# Antibody Fv design against a Sulfobacillus cytotoxin

The target was a cytotoxin from Sulfobacillus thermosulfidooxidans, or possibly one domain of it.

Target sequence: MLIVNDKPIIRSKRFDRMYQRLPAVAQAAIDRAIHLHFCRRIPTRAAPLQTHAGLWELRAGPWRVTFKPMPDGIILRACGPHDRTLARP

Starting Fv: VH: EVQLVQSGAEVKKPGESLKISCKGSGYSFAYYQIGWVRQMPGKGLEWMGIIYPHNSDIRYSPSFQGQVTISADKSISTAYLQWSSLKASDTAMYYCARMKFPLWGFDFWGQGTLVTVSS VL: DIVMTQSPDSLAVSLGERATINCKSSQSLGGGDDGVYRLAWYQQKPGQPPKLLIYWASERASGVPDRFSGSGSGTDFTLTISSLQAEDVAVYYCQQYYGGKATFGQGTKVEIK

The two are predicted to dock like this:
Amino acid sequence: MLIVNDKPIIRSKRFDRMYQRLPAVAQAAIDRAIHLHFCRRIPTRAAPLQTHAGLWELRAGPWRVTFKPMPDGIILRACGPHDRTLARP
Amino acid sequence: EVQLVQSGAEVKKPGESLKISCKGSGYSFAYYQIGWVRQMPGKGLEWMGIIYPHNSDIRYSPSFQGQVTISADKSISTAYLQWSSLKASDTAMYYCARMKFPLWGFDFWGQGTLVTVSS
Amino acid sequence: DIVMTQSPDSLAVSLGERATINCKSSQSLGGGDDGVYRLAWYQQKPGQPPKLLIYWASERASGVPDRFSGSGSGTDFTLTISSLQAEDVAVYYCQQYYGGKATFGQGTKVEIK
Repeated sequence: MLIVNDKPIIRSKRFDRMYQRLPAVAQAAIDRAIHLHFCRRIPTRAAPLQTHAGLWELRAGPWRVTFKPMPDGIILRACGPHDRTLARP
Repeated sequence: EVQLVQSGAEVKKPGESLKISCKGSGYSFAYYQIGWVRQMPGKGLEWMGIIYPHNSDIRYSPSFQGQVTISADKSISTAYLQWSSLKASDTAMYYCARMKFPLWGFDFWGQGTLVTVSS
Repeated sequence: DIVMTQSPDSLAVSLGERATINCKSSQSLGGGDDGVYRLAWYQQKPGQPPKLLIYWASERASGVPDRFSGSGSGTDFTLTISSLQAEDVAVYYCQQYYGGKATFGQGTKVEIK
């Protein structure tokens, strides 16, 4: 079996370090965006990155999260302000 | 089915060392944080610390910093809580618990390990 | 560290009546316009480990009856049991998990009057 309906959301070391440096309001917005997209399955907040095959961006207000879907999970790669995050996704 | 199974009850004397375990199954162990929570007899819950096994990031409560060691061995899906020298005041129930996503609450708990430290 | 203070310490409520438990943090748990509050509620029955009821102040965990609800913002949060049942006799804990650490309130014992 089975079921693995609950694919893990894997935090990279890079993601964790970037996240920890963000102000509280950014962390809260990012948490909500991740929950809405991956748990409540509201996909309008995410789009593939045209410049990096296999990478995606997730919008969290003025903040962004980059991630890579994998067969066995989702890897969170970076987060923060739009330009800084998407410069190195 | 997600399960966290803890090692059995311990009866120890002051000054002895102890390492208790929490084995996770039914999920991708390395990618969920495991927290440790103390409950002294008749008292409330106290957060001790948390580990993210994937990258070994460990955070301790100030009350427990330097008093215990939290670790994990992701190859056997097991987290550990360890004392180098037990005190009678360490007598308590100790729970491990899994954190869903970065900080979404402790959604699965182990059954607890009762540690009794007496002369 | 953030201190979590619950009130009351114990509460007696008649079957079918509303139980209300308050939790106050020593500083704001985040939120803002587009964010979430990192506040959870747990139920612990005698001889059992705690069980998650509510996360993010108001999100009900899977399998939790809808008579349990959470509300609040900033520093002030509430757990409500809309119609107390016999199986709801337990100690209830709030917990913050802001800033990468966690702190529990002291607990509120709920009994049947």

The site spanned a strand from Ile9 to Arg11, neighboring loops, and helical surface between Lys13 and Arg40. Numbering is sequential along each chain; binder residues are marked VH or VL, and unmarked residues are the target's. Every structure and binding verdict here came from computation, not experiment.

## 1. VH position 52

The first mutant changed VH tyrosine 52 to isoleucine. The tyrosine had packed against Arg11 and hydrogen-bonded to its backbone. Predicted affinity rose, and the change was kept. Isoleucine only grazed Arg11, but VH Pro102 gained contact with His35 and VH Trp104 with Tyr19, so the benefit may have come from a shift in the modelled pose.

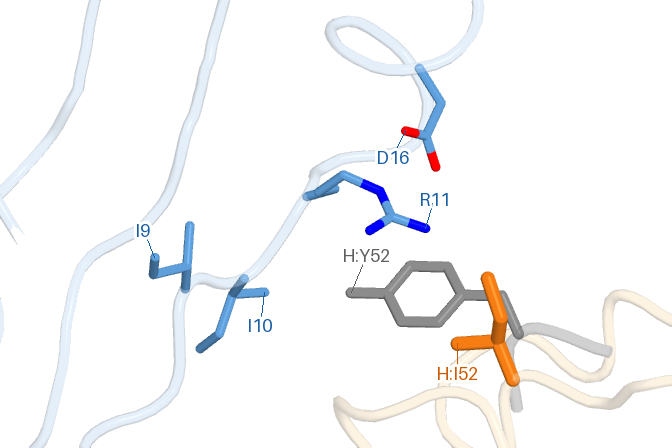
VH tyrosine 52 to isoleucine near Ile10 and Arg11, with the old side chain gray, the new one orange and target residues blue. In every panel, a dashed line is a polar contact in that particular model; the text counts only contacts that most of the models share.

## 2. VH position 101

This mutant changed VH phenylalanine 101 to leucine in CDR-H3, where the ring had nestled among Ile9, Arg11, Phe15, Ile34 and Leu76. It was far inferior by the score and was dropped. No reliable complex emerged, perhaps because leucine could not fill this largely hydrophobic pocket.

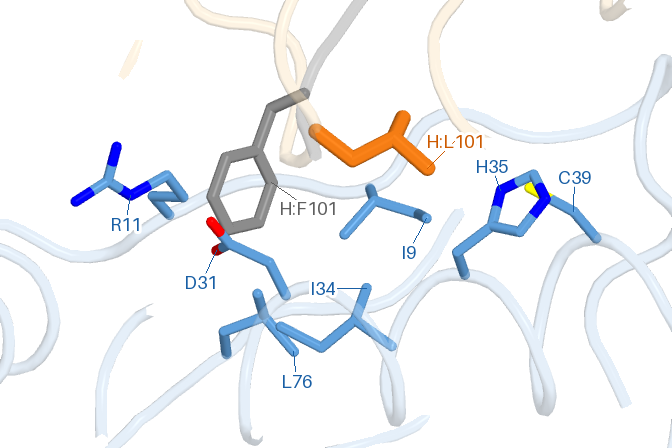
VH phenylalanine 101 to leucine, with Ile9, Ile34 and Leu76.

## 3. VL position 56

In CDR-L2, VL tryptophan 56 to glutamine replaced a ring lying against Asp31, Arg32 and His35. The mutant came out far behind in the prediction and was discarded. Its placement was uncertain; a flexible amide probably made a poor substitute for a flat aromatic face on this helix.

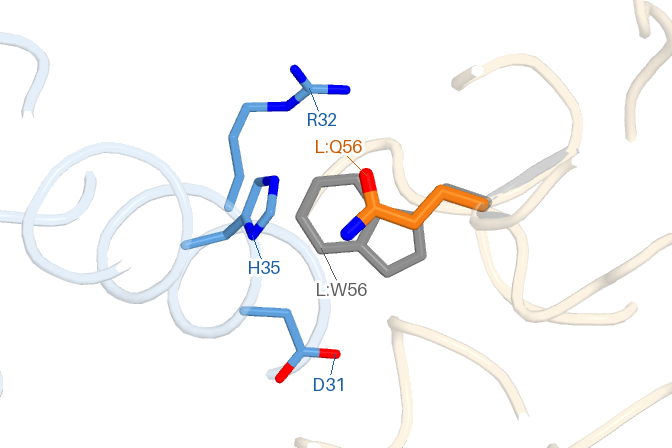
VL tryptophan 56 to glutamine, overlaid on the earlier pose beside Asp31, Arg32 and His35.

## 4. VL position 34

Next came VL aspartate 34 to serine, at a CDR-L1 residue that had a backbone hydrogen bond with Arg32. The mutant was superior by the score and became the best design so far. Serine merely brushed Ala28 and Arg32, so the contacts did not explain the gain.

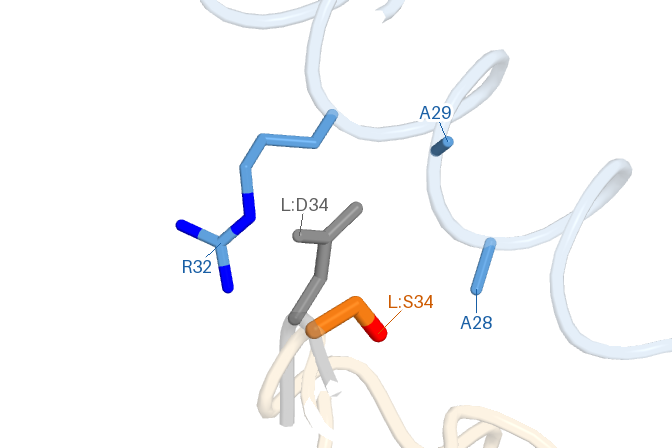
VL aspartate 34 to serine beside Ala28 and Arg32.

## 5. VL position 62

The change of VL serine 62 to leucine involved a CDR-L2 residue with no consistent target contact. Predicted affinity stayed about level, and serine remained. Leucine just reached Leu2, probably burying too little surface to matter.

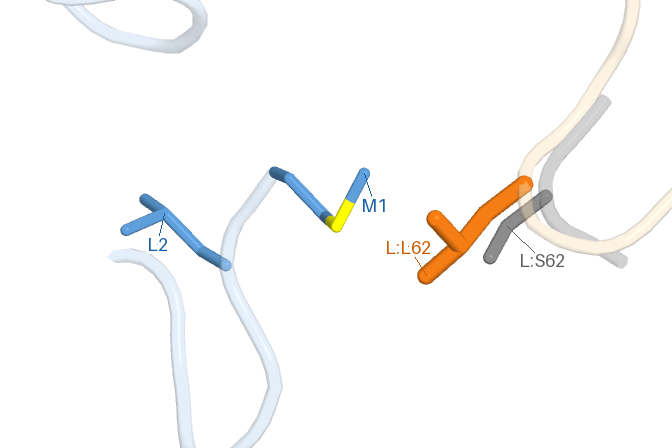
VL serine 62 to leucine near Met1 and Leu2.

## 6. VL position 62

Another mutant changed the same noncontacting residue, VL serine 62 to tyrosine. It roughly tied in the prediction and was not adopted. The ring skimmed Leu2, and VL Tyr55 gained packing on His35. This position appeared too peripheral for side-chain size to count.

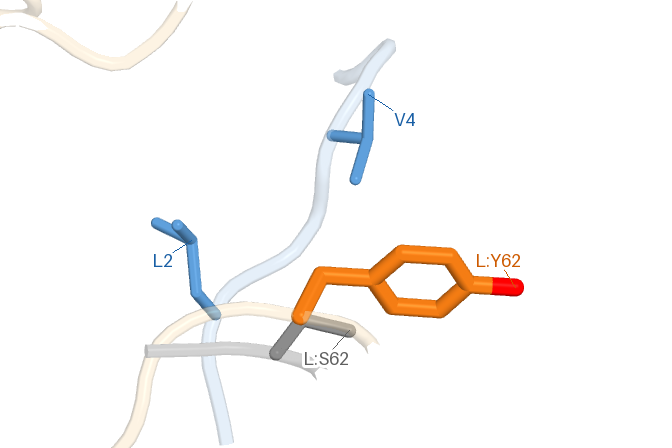
VL serine 62 to tyrosine near Leu2 and Val4.

## 7. VH positions 33 and 101, VL positions 31 and 35

This mutant combined VH glutamine 33 to tyrosine, VH phenylalanine 101 to tryptophan, VL glycine 31 to arginine and VL glycine 35 to proline. The phenylalanine had filled its pocket, the glutamine had grazed Arg11, VL Gly31 had brushed Ala24 and Ala28, and VL Gly35 had no regular partner.

The set was computed to be highly unfavorable and was dropped. No dependable pose was found. Pocket crowding or lost loop flexibility were plausible causes, but no change was isolated.

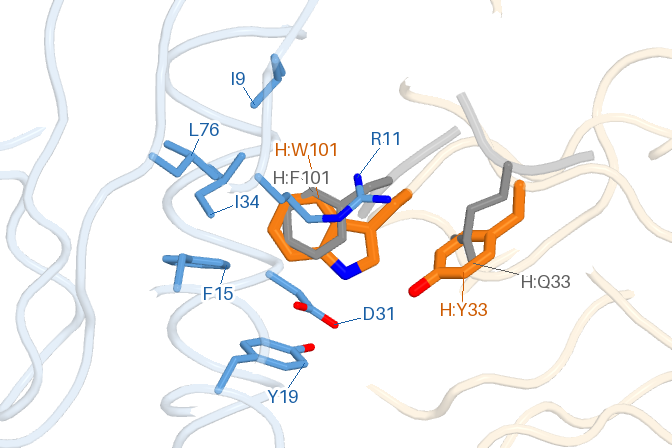
VH phenylalanine 101 to tryptophan and VH glutamine 33 to tyrosine, with Ile9, Arg11 and Phe15.

## 8. VL positions 34, 35, 55 and 98

The changes here were VL serine 34 to glycine, glycine 35 to tyrosine, tyrosine 55 to arginine and tyrosine 98 to asparagine. The serine had lightly touched Ala28 and Arg32, framework VL Tyr55 His35 and Arg40, and VL Tyr98 Ala24; the glycine had no lasting contact.

By the model, this mutant was much less likely to bind, and it was set aside. Its pose was unresolved. An arginine near Arg40 may have been repelled, though any of the changes could have contributed.

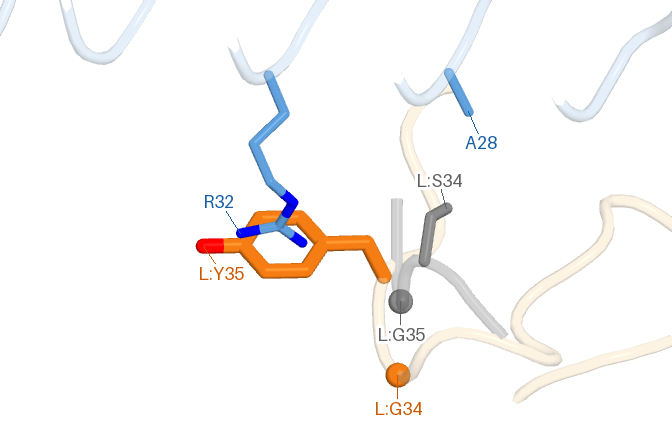
VL glycine 35 to tyrosine and VL serine 34 to glycine, overlaid on the earlier pose near Ala28 and Arg32.

## 9. VH position 52

VH isoleucine 52 to tyrosine restored the starting residue where isoleucine had only brushed Arg11 and Asp16. Predicted affinity rose sharply, making this the best design so far.

Tyrosine again packed on Arg11 and bonded to its backbone. VH Gln33 and VH Asn55 also gained hydrogen bonds to Arg11, and VH His54 met Ile10. This network plausibly anchored the strand. Yet the first mutant had favored isoleucine, so the preference may have depended on VL Ser34, the only other difference, or on variability in the prediction.

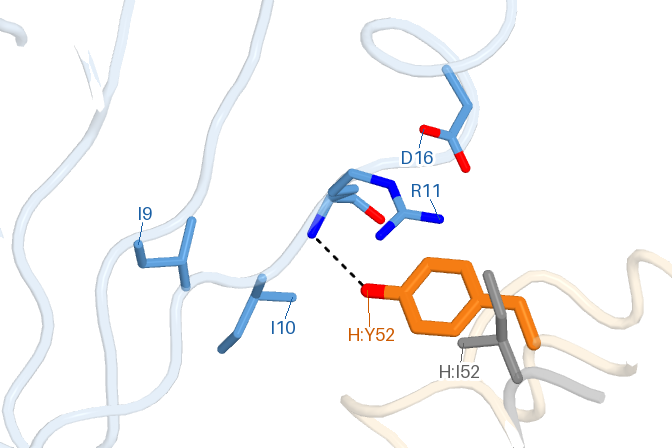
VH isoleucine 52 to tyrosine beside Ile10, Arg11 and Asp16.

## 10. VL position 30

VL glycine 30 to alanine added a methyl group where CDR-L1 had grazed Ala24. The change was computed to be about neutral, and glycine stayed. Alanine packed against Ala24, apparently too small a contact to register.

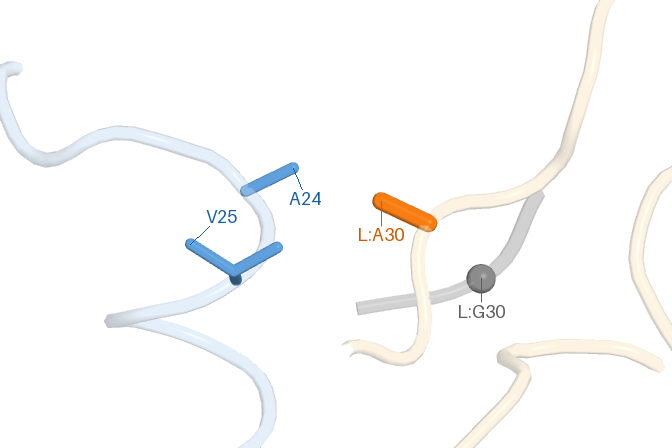
VL glycine 30 to alanine near Ala24 and Val25.

## 11. VH position 102

This mutant changed VH proline 102 to glycine, removing a ring that rested on Asp31, Ile34 and His35. Predicted affinity fell steeply, so proline was retained. Glycine held no stable contact, VH Trp104 lost its packing on Tyr19, and two hydrogen bonds to Arg11 disappeared. Proline probably both supplied packing and held CDR-H3 in shape.

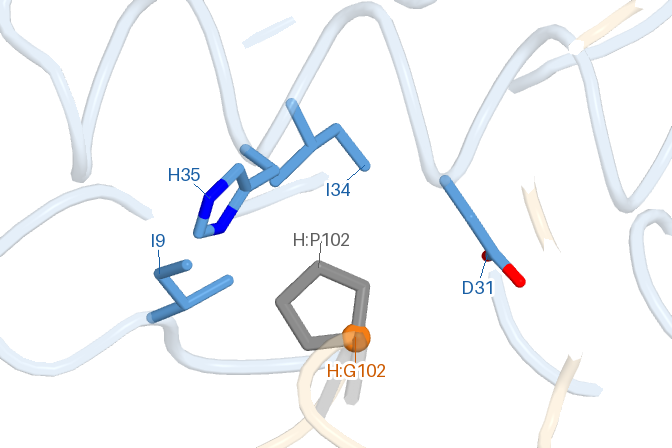
VH proline 102 to glycine, with Asp31, Ile34 and His35.

## 12. VH positions 31, 32 and 102, VL position 36

VH tyrosine 31 to lysine, VH tyrosine 32 to phenylalanine and VH proline 102 to isoleucine were combined with VL valine 36 to proline. Both tyrosines had touched Pro8, the first also Ile10. The proline had lain on Asp31, Ile34 and His35, and the valine on Ala28 and Arg32.

The mutant finished far behind in the prediction and was not kept. Most replacements retained their partners, but VH Phe32 lost Pro8, VH Phe101 lost Ile9, and two Arg11 hydrogen bonds vanished. An altered CDR-H3 shape was one possible cause among several.

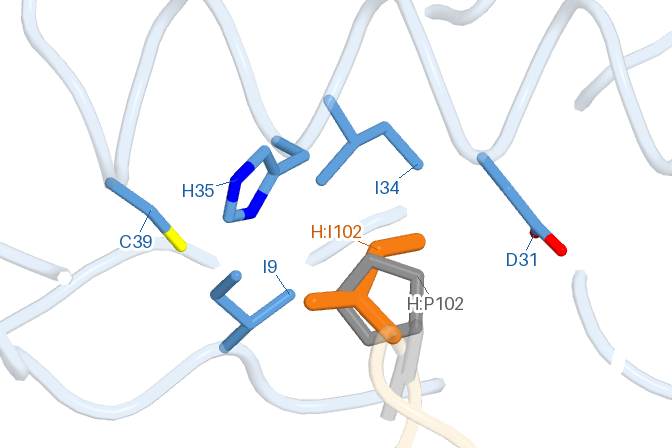
VH proline 102 to isoleucine, with Asp31, Ile34 and His35.

## 13. VL position 38

VL arginine 38 to methionine replaced a CDR-L1 residue that had hydrogen-bonded to Gln27 and formed a salt bridge with Asp31. The change was computed to be strongly unfavorable and was dropped. Methionine packed on Ala28 instead, and several VH contacts with the Pro8 to Arg11 stretch were lost. Its nonpolar side chain presumably left Asp31 poorly compensated.

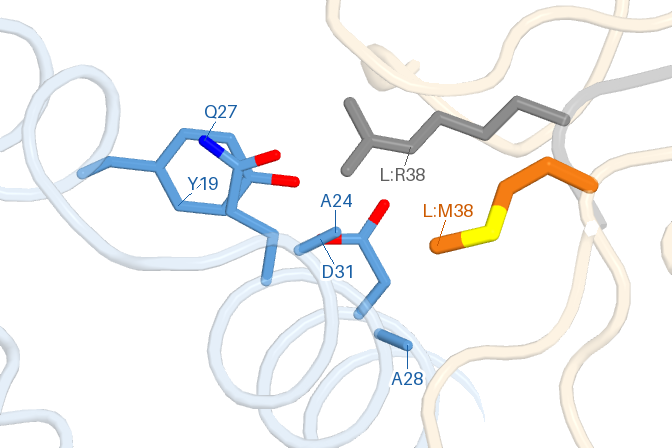
VL arginine 38 to methionine near Gln27, Ala28 and Asp31.

## 14. VH positions 28 and 55, VL positions 30 and 56

This mutant combined VH serine 28 to asparagine, VH asparagine 55 to tyrosine, VL glycine 30 to glutamine and VL tryptophan 56 to tyrosine. The serine had touched Pro8, while the asparagine had packed on Lys13 and bonded to Asp16 and the Arg11 backbone. The glycine had skimmed Ala24, and the tryptophan had covered Asp31, Arg32 and His35.

It came out ahead in the prediction, and all four changes were carried forward. VH Tyr55 gave up the Arg11 bond but kept the Asp16 bond and packed on both Lys13 and Asp16. VL Gln30 packed on Ala24, VL Tyr56 retained only His35, and VH Asn28 grazed Pro8 and Asp72. Added packing may have helped, but no single change could be credited.

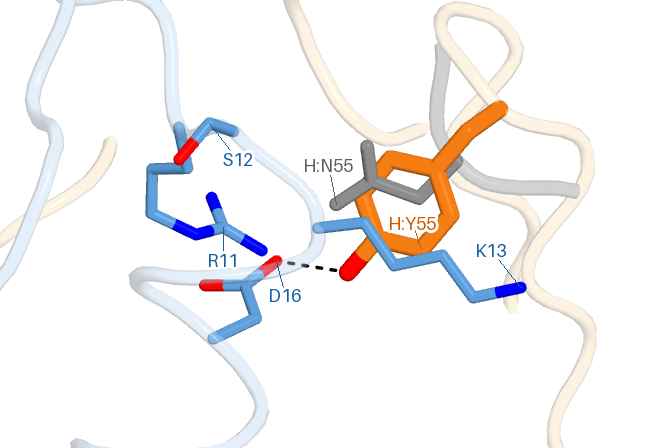
VH asparagine 55 to tyrosine beside Arg11, Lys13 and Asp16.

## 15. VL position 38

VL arginine 38 to tyrosine replaced the salt bridge partner of Asp31, which had also hydrogen-bonded to Tyr19 and Gln27. The mutant was inferior by the score, and arginine stayed. Tyrosine packed against Asp31 and hydrogen-bonded to it, but lost the other two partners. As with methionine, a neutral side chain seemed unable to replace the charge and multiple donors of arginine.

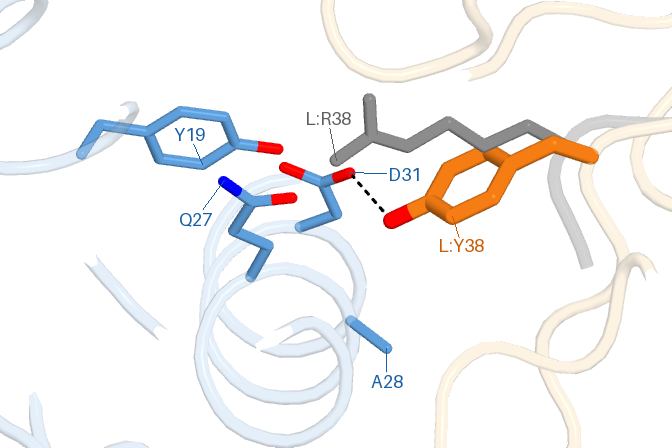
VL arginine 38 to tyrosine among Tyr19, Gln27 and Asp31.

## What the predictions favored

Mutant 14 was the best overall, with a confidently modelled interface and predicted binding far above the start. It carried VH Asn28 and Tyr55, and VL Gln30, Ser34 and Tyr56.

Final Fv: VH: EVQLVQSGAEVKKPGESLKISCKGSGYNFAYYQIGWVRQMPGKGLEWMGIIYPHYSDIRYSPSFQGQVTISADKSISTAYLQWSSLKASDTAMYYCARMKFPLWGFDFWGQGTLVTVSS VL: DIVMTQSPDSLAVSLGERATINCKSSQSLQGGDSGVYRLAWYQQKPGQPPKLLIYYASERASGVPDRFSGSGSGTDFTLTISSLQAEDVAVYYCQQYYGGKATFGQGTKVEIK

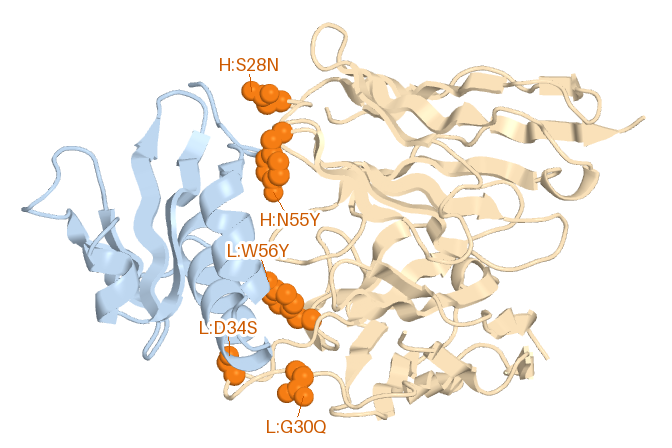
The final complex, with the target pale blue, the binder pale orange and side chains that differ from the start as orange spheres.

The predictions favored phenylalanine at VH 101 in the Ile9, Phe15, Ile34 and Leu76 pocket, with proline at VH 102 against the helix. Asp31 was best served by arginine at VL 38, and His35 by an aromatic ring at VL 56. With serine at VL 34, tyrosine was preferred at VH 52 for gripping Arg11. VH Trp104 bonding to Tyr19 and Asp31, and VL Glu59 pairing with Arg40, also featured in the final model but were never varied.

The models argued against shrinking VH 101 or 102, neutralizing VL 38, or trading the VL 56 ring for an amide. Extra bulk at VL 62, or a methyl alone at VL 30, brought no clear predicted benefit.